Side-chain swaps in a nanobody against a DUF3168 domain-containing protein

The target was a DUF3168 domain-containing protein from Micrococcaceae, possibly a single domain of it: MTISTAQTRQGITDALTGIHPNVTIYTGTVPETVPSWGTHIKPYIGLWVTTSSDDPFARAVSGLADVDAVRISVQTQIVAADEVGVYQLADLVRELLTNRRIGTGVILPDTFQQENAYILTDTSVIPSRPYLPLMWTIETQ

The starting nanobody, numbered sequentially along its chain, was: QVQLVESGGGLVQVGGSLRLSCVVSGSDLSRYLVGWYRQAPGKRREMVADITADGSPGYAGSVKGRFTISRDNAKKTSYLQMNNVKPEDTGVYYCRLQFLNDYWGQGTQVTVSS

Here is the predicted structure of the unmutated complex.
């Protein structure tokens, strides 16, 4: 059984929607201006879901069987006005997504990445924004 | 139960100063962004100043340079120092704890007399 990028993106978006009224979910591009309480941004989550696609033409040309036809990589970028807010939102996201079913798959943390993750600074906006990238995998049941 | 109690409001002359306090009970202030808002009669409640949990302040343009927000996490208190007050600063001032929980105080009246 396979799960599509679209089903995964929609399922995760649905799960994150309503996590909190003050939290906005962005799929893909995050606008330069986001909701704020005034001078400080409200927390938000950037969501990226990437899957490899099975290309029957490339498979037929190469003669190789592709036993790993679909791989799903999920990133949630946790953003808030300060590091305290980033960790508080990250705790909610971990509680919400860990072991959550999406179709025939289950969302699991990428434990190596998440255990080594640390808050980074997005200097492409002014004022700069702290963020924490958390990676997830989908395990097919 | 989280409670916020504002104090320090009252009558102040134009150009004068006033210091508002917001004392928080039932929670650890260090977990919250603190905001100060005001509402004049017939107007919407508006942000005046806010300060992140790690102490980074921000101000509305109408009060920048005149008001100073601060916090003392050990005393579970936020302060709003109001200097060079103007008639348009008249209103009820509220403190707010923000992020995943949204708590408001009862407000304290500030009246600027000419």
């Amino acid at each position: 059984m396979t799960i599509s990028t679209a089903q995964t993106r929609q399922g995760i978006t649905d799960a994150l929607t309503g996590i909190h009224p003050n939290v906005t979910i962005y799929t893909g591009t995050v606008p330069e201006t986001v909701p704020s309480w005034g001078t400080h941004i409200k927390p938000y989550i950037g969501l990226w879901v990437t899957t490899s696609s099975d290309d029957p033409f490339a498979r037929a040309v190469s003669g190789l069987a592709d036993v790993d036809a679909v791989r799903i990589s999920v990133q949630t970028q946790i953003v808030a006005a300060d590091e305290v807010g980033v960790y508080q939102l990250a705790d909610l996201v971990r509680e919400l997504l860990t072991n959550r079913r999406i179709g025939t798959g289950v969302i699991l943390p990428d434990t190596f990445q998440q255990e080594n993750a640390y808050i980074l600074t997005d200097t492409s906006v002014i004022p700069s924004r702290p963020y924490l990238p958390l990676m997830w995998t989908i395990e097919t049941q | 139960q989280v409670q916020l109690v504002e104090s320090g409001g009252g009558l102040v002359q134009v150009g004068g100063s006033l210091r508002l306090s917001c004392v928080v009970s039932g929670s650890d202030l260090s977990r919250y962004l603190v905001g100060w808002y005001r509402q004049a009669p017939g107007k919407r409640r508006e942000m005046v100043a806010d300060i992140t949990a790690d102490g980074s302040p921000g101000y509305a343009g109408s009060v920048k340079g005149r008001f100073t927000i601060s916090r003392d996490n050990a005393k579970k208190t936020s302060y709003l120092q109001m200097n060079n007050v103007k008639p348009e600063d008249t209103g009820v001032y509220y403190c707010r704890l923000q992020f995943l929980n949204d708590y408001w105080g009862q407000g304290t009246q500030v009246t600027v007399s000419s």

All structures and changes in binding were predicted, and none was measured.

A variant changing the binder's serine 30 to leucine and arginine 96 to tryptophan was compared with the starting design, and its predicted binding was worse. Ser30 in CDR1 had only grazed the target's Val84, and Arg96 in CDR3 its Trp37. Larger hydrophobic groups might have extended those contacts, but no reliable pose emerged to show what they did.

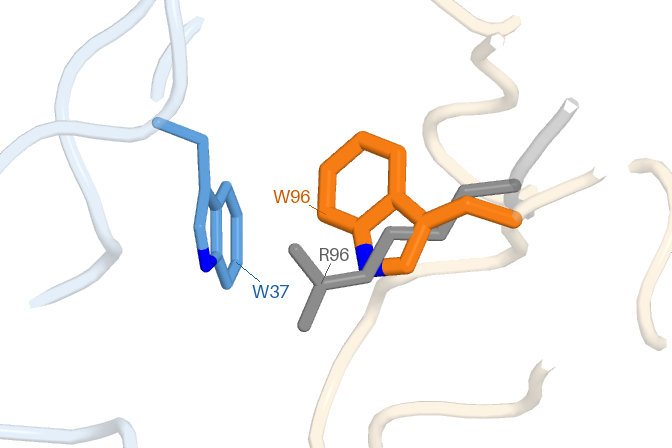
Arginine 96 to tryptophan beside the target's Trp37, with the old side chain gray, the new one orange and target residues blue. Each close-up shows one of several predicted models, with close polar atoms joined by dashes; only those that persist from model to model count as bonds in the text.

Swapping serine 30 to arginine, aspartate 50 to tyrosine and proline 57 to leucine reduced predicted binding. Ser30 and Pro57 had been marginal, whereas Asp50 in CDR2 had hydrogen-bonded to Thr39 and His40 in a target loop. Replacing that compact carboxylate with a bulky ring was a plausible cause, although the variant's placement was uncertain.

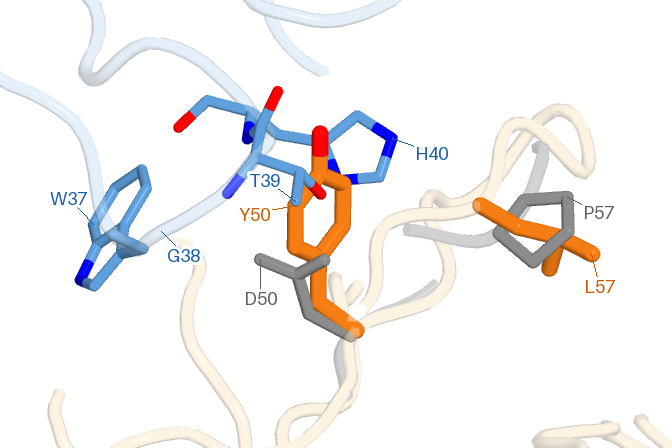
Aspartate 50 to tyrosine and proline 57 to leucine, laid onto the earlier pose, with the target's Trp37, Gly38, Thr39 and His40.

Introducing threonine 52 to valine and glycine 58 to asparagine brought a decline in computed binding. Thr52 had rested against the target's His40 and Asp82, while Gly58 skimmed its Thr39 and His40. Valine keeps threonine's shape but lacks the hydroxyl that could suit such polar neighbors. With no dependable model, neither swap could be singled out.

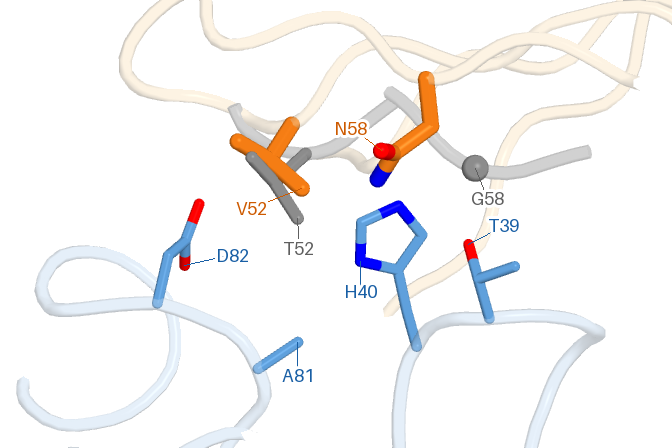
Threonine 52 to valine and glycine 58 to asparagine, with the target's Thr39, His40, Ala81 and Asp82.

Grafting aspartate 54 to glutamate, glycine 58 to aspartate and phenylalanine 99 to methionine onto the starting design loosened its predicted grip. The binder's Asp54 had sat close to the like-charged Asp82 of the target, and glutamate retained that charge. Methionine removed the CDR3 ring that had lain against the target's Pro43, Gly85 and Gln88. The new contacts could not be modelled reliably.

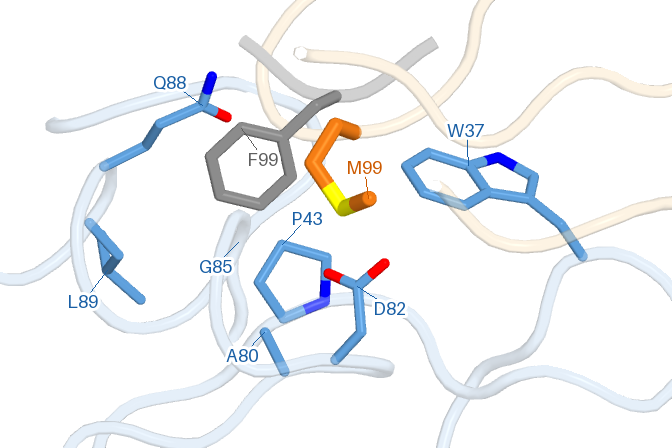
Phenylalanine 99 to methionine among the target's Trp37, Pro43, Asp82, Gly85, Gln88 and Leu89.

With arginine 31 to leucine and leucine 33 to isoleucine, both in CDR1, the complex was predicted to be tighter. Arg31 had made a backbone hydrogen bond to Gln88 on the target's helix, whereas Leu31 packed against that residue. Position 33 shifted its contact from the target's His40 to Trp37. Better nonpolar packing perhaps outweighed the loss of a backbone hydrogen bond between the binder's Asp54 and the target's Asp82. This variant became the current lead.

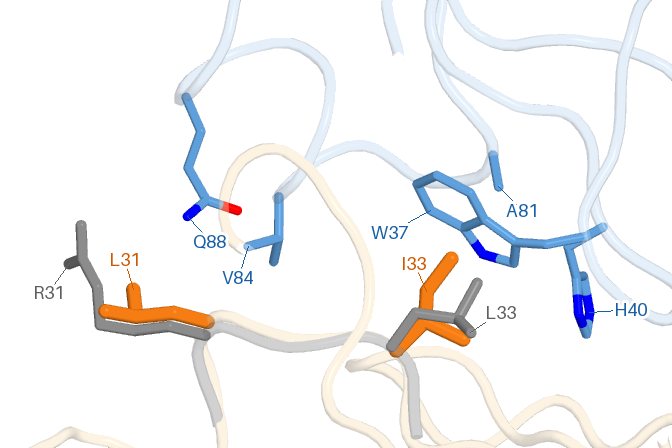
Arginine 31 to leucine and leucine 33 to isoleucine, with the target's Trp37, His40, Ala81, Val84 and Gln88.

The variant with alanine 53 to tyrosine and aspartate 54 to tyrosine was judged a weaker predicted binder than the current lead. Ala53 had fitted against the target's Val84 and made a backbone hydrogen bond to its Asp82. The charge at position 54 was gone, but adjacent rings may have crowded this close approach. No trustworthy pose was available to check.

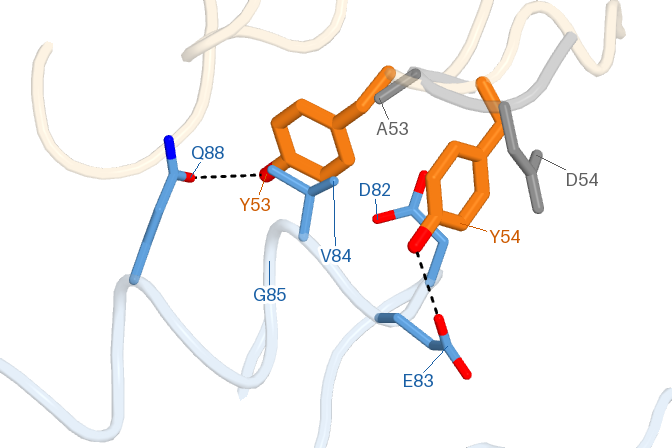
Alanine 53 to tyrosine and aspartate 54 to tyrosine, with the target's Asp82, Glu83, Val84, Gly85 and Gln88.

In this binder, aspartate 54 to glycine with phenylalanine 99 to leucine lowered expected binding, and left the pose uncertain. Glycine removed the charge near the target's Asp82 but offered no side chain for packing. Leucine replaced a flat ring that had contacted the target's Pro43, Gly85, Gln88 and Leu89. Either loss could have outweighed any electrostatic relief.

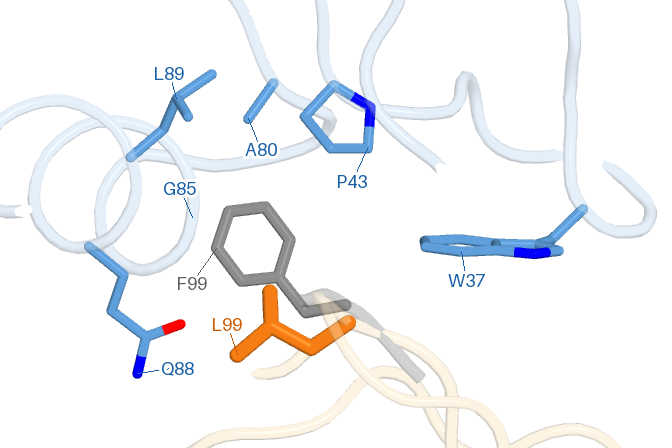
Phenylalanine 99 to leucine among the target's Trp37, Pro43, Ala80, Gly85, Gln88 and Leu89.

Introducing aspartate 54 to valine alone gave an improvement in predicted binding. Where aspartate had set one negative charge beside another, Val54 packed against the target's Asp82 and Glu83, and the backbone hydrogen bond to Asp82 returned. A small neutral side chain apparently let CDR2 settle against this acidic patch. The swap was carried into the current lead.

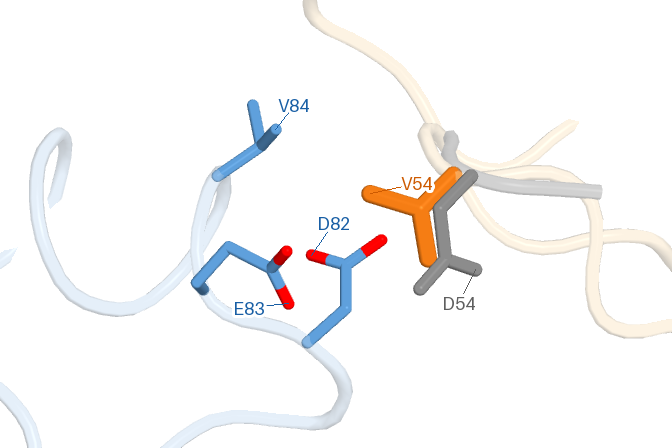
Aspartate 54 to valine beside the target's Asp82, Glu83 and Val84.

Grafting arginine 96 to leucine and phenylalanine 99 to lysine onto the current lead greatly weakened its computed grip. Arg96 had only brushed the target's Trp37, but Phe99 had lain on its helix at Gly85 and Gln88. A flexible, charged lysine was probably a poor substitute for that ring, though the variant could not be placed with confidence.

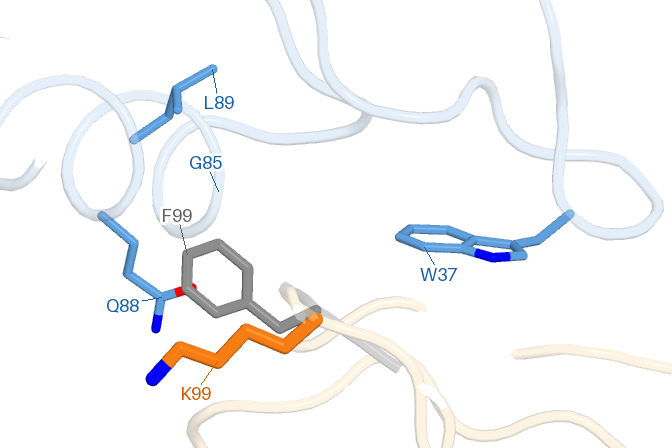
Phenylalanine 99 to lysine among the target's Trp37, Gly85, Gln88 and Leu89.

The complex bearing arginine 96 to leucine and leucine 100 to aspartate was predicted to be far looser, with no credible pose. Leu100 in CDR3 had packed against the target's His20 and Leu92 and made backbone hydrogen bonds to its His20 and Asn22. Burying a carboxylate there would be costly. However, this variant shared Leu96 with the previous one, so losing the binder's arginine could have contributed to both declines.

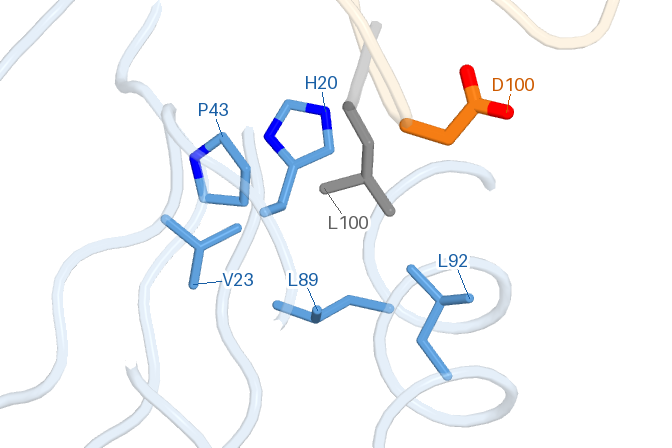
Leucine 100 to aspartate among the target's His20, Val23, Pro43, Leu89 and Leu92.

The variant with phenylalanine 99 to tyrosine and asparagine 101 to serine was judged better in predicted binding than the current lead. Phe99 had contacted the target's Gly85 and Gln88. Tyr99 packed against its Trp37, Ala81, Asp82 and Gly85, hydrogen-bonded to both the side chain and backbone of Asp82, and made a backbone hydrogen bond to Asn22. The binder's Leu100 also gained contact with the target's Gln88. Position 101 stayed peripheral, making the ring's added hydroxyl the likelier cause, although it was not tested alone. Both swaps joined the current lead.

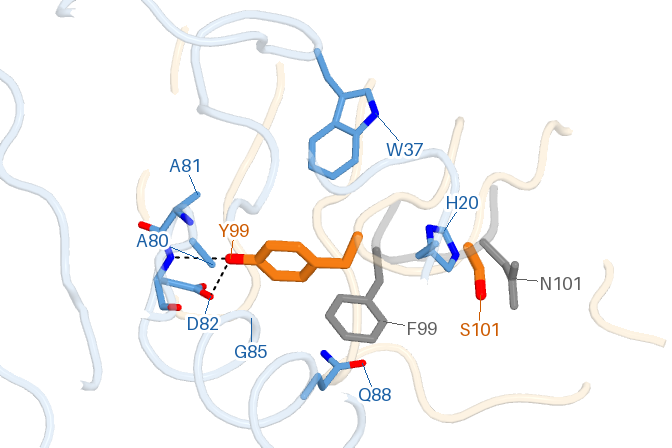
Phenylalanine 99 to tyrosine and asparagine 101 to serine, with the target's His20, Trp37, Ala81, Asp82, Gly85 and Gln88.

Swapping threonine 52 to serine and leucine 100 to histidine reduced modelled binding. Ser52 kept the contacts with the target's His40 and Asp82, and His100 kept those with its His20 and Leu92 but lost Gln88. Elsewhere, the binder's Asp50 stopped packing against His40, and its Val54 lost the backbone hydrogen bond to Asp82. A smaller residue in CDR2 and a more polar one in CDR3 may each have worsened the fit.

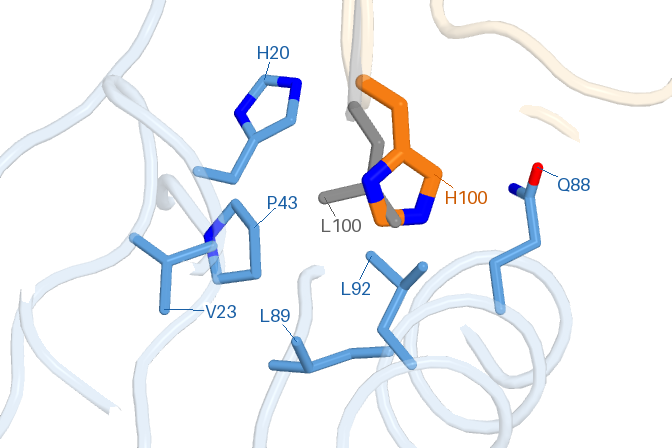
Leucine 100 to histidine among the target's His20, Val23, Pro43, Gln88, Leu89 and Leu92.

Introducing threonine 52 to proline, tyrosine 99 to isoleucine and serine 101 to glutamate produced a steep decline in predicted binding. Ile99 touched only the target's Gly85, giving up the tyrosine's hydrogen bonds and broad packing. Pro52 kept its position's contacts, but Val54 no longer rested on the target's Asp82. New hydrogen bonds from Glu101 to the target's His20 and from the Leu100 backbone to its Asn22 apparently could not compensate.

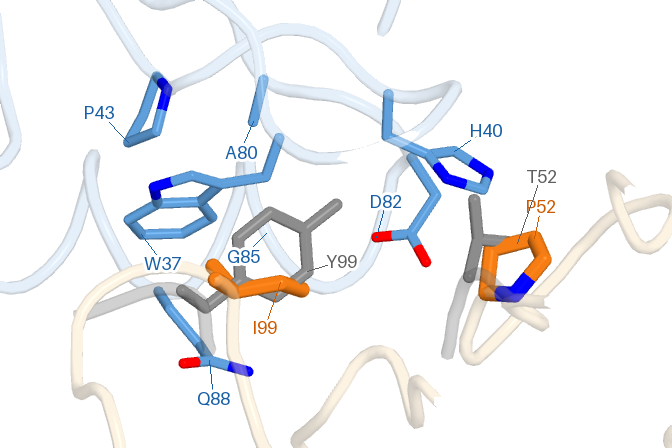
Tyrosine 99 to isoleucine and threonine 52 to proline, with the target's Trp37, His40, Pro43, Asp82, Gly85 and Gln88.

Grafting glutamine 98 to proline and tyrosine 99 to phenylalanine onto the current lead sharply loosened its expected grip. Pro98 still met the target's Trp37, but Phe99 lost the hydrogen bonds to its Asp82 and lay against His20, Trp37 and Pro43. The binder's Leu100 lost its hold on His20, and Leu31 its backbone hydrogen bond to the target's Gln88. Since earlier leads had accommodated phenylalanine, proline's backbone constraint may have compounded the loss of the hydroxyl.

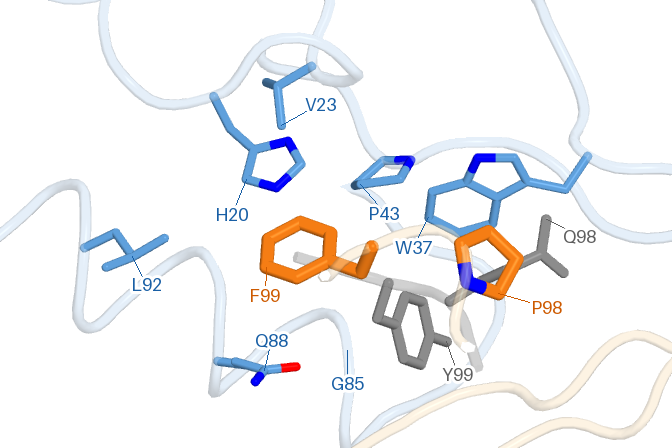
Tyrosine 99 to phenylalanine and glutamine 98 to proline, with the target's His20, Trp37, Pro43, Gly85, Gln88 and Leu92.

With isoleucine 33 to leucine, the complex was predicted to be about as tight as that of the current lead. Leu33 kept the contact with the target's Trp37 and added His40, while Tyr99 gained the target's Val84. In exchange, the binder's Asp50 and Tyr99 lost hydrogen bonds to the target backbone at Thr39 and Asp82, respectively. Ile33 was retained. The tie suggested that Leu31 had mattered more in the earlier CDR1 pair, although the background had since changed.

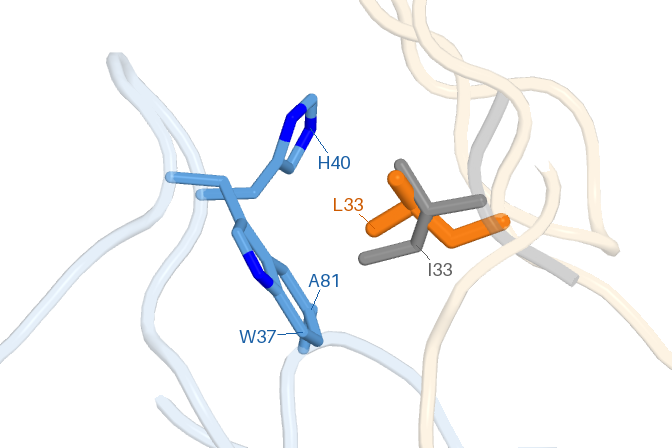
Isoleucine 33 to leucine beside the target's Trp37, His40 and Ala81.

The variant with serine 56 to threonine, tyrosine 59 to methionine and glutamine 98 to methionine was judged a stronger predicted binder than the current lead. Thr56 preserved the backbone hydrogen bond to the target's His40 and added packing against it, plausibly through its extra methyl group. Met98 lay on the target's Trp37 as glutamine had, offering the indole a less polar partner. Position 59 still only grazed the target's Thr39. All three swaps were kept, and their contributions could not be separated.

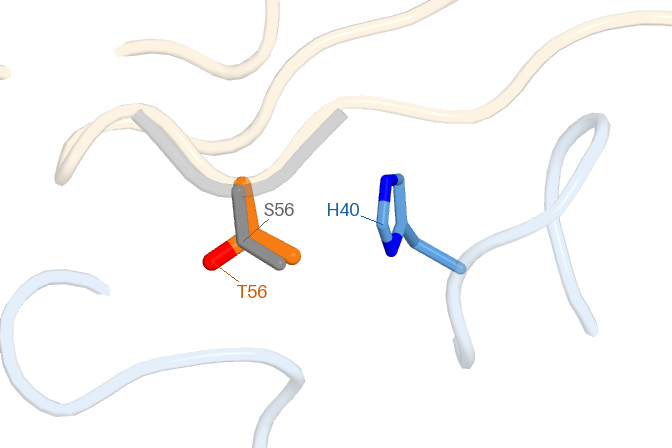
Serine 56 to threonine beside the target's His40.

That variant was the best overall, with a confidently modelled interface and far better predicted binding than the starting design. It carried Leu31, Ile33, Val54, Thr56, Met59, Met98, Tyr99 and Ser101: QVQLVESGGGLVQVGGSLRLSCVVSGSDLSLYIVGWYRQAPGKRREMVADITAVGTPGMAGSVKGRFTISRDNAKKTSYLQMNNVKPEDTGVYYCRLMYLSDYWGQGTQVTVSS

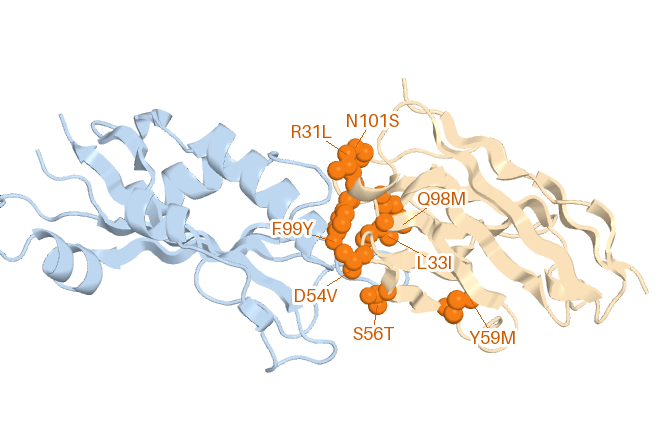
The whole final complex, with the target pale blue, the binder pale orange and the side chains that differ from the start as orange spheres.

For this target, the predictions favored a CDR3 built around tyrosine at 99, packing between the target's Trp37 and Gly85 and hydrogen-bonding to its Asp82. Beside it, they favored leucine at 100 against the target's His20, Gln88, Leu89 and Leu92. Nonpolar side chains also suited binder position 31, against the target's Gln88, and positions 33 and 98, against its Trp37, with either leucine or isoleucine serving at 33.

In CDR2, the predictions favored compact residues: Asp50 hydrogen-bonding to the target's Thr39, Thr52 bridging its His40 and Asp82, Ala53 against its Val84, a neutral Val54 beside its Asp82 and Glu83, and Thr56 on its His40. They disfavored negative charge at binder position 54. They also disfavored variants with bulky rings in CDR2, nonaromatic residues at 99, polar or charged residues at 100, proline at 52 or 98, or a replacement for Arg96, though these warnings all rested on combined swaps.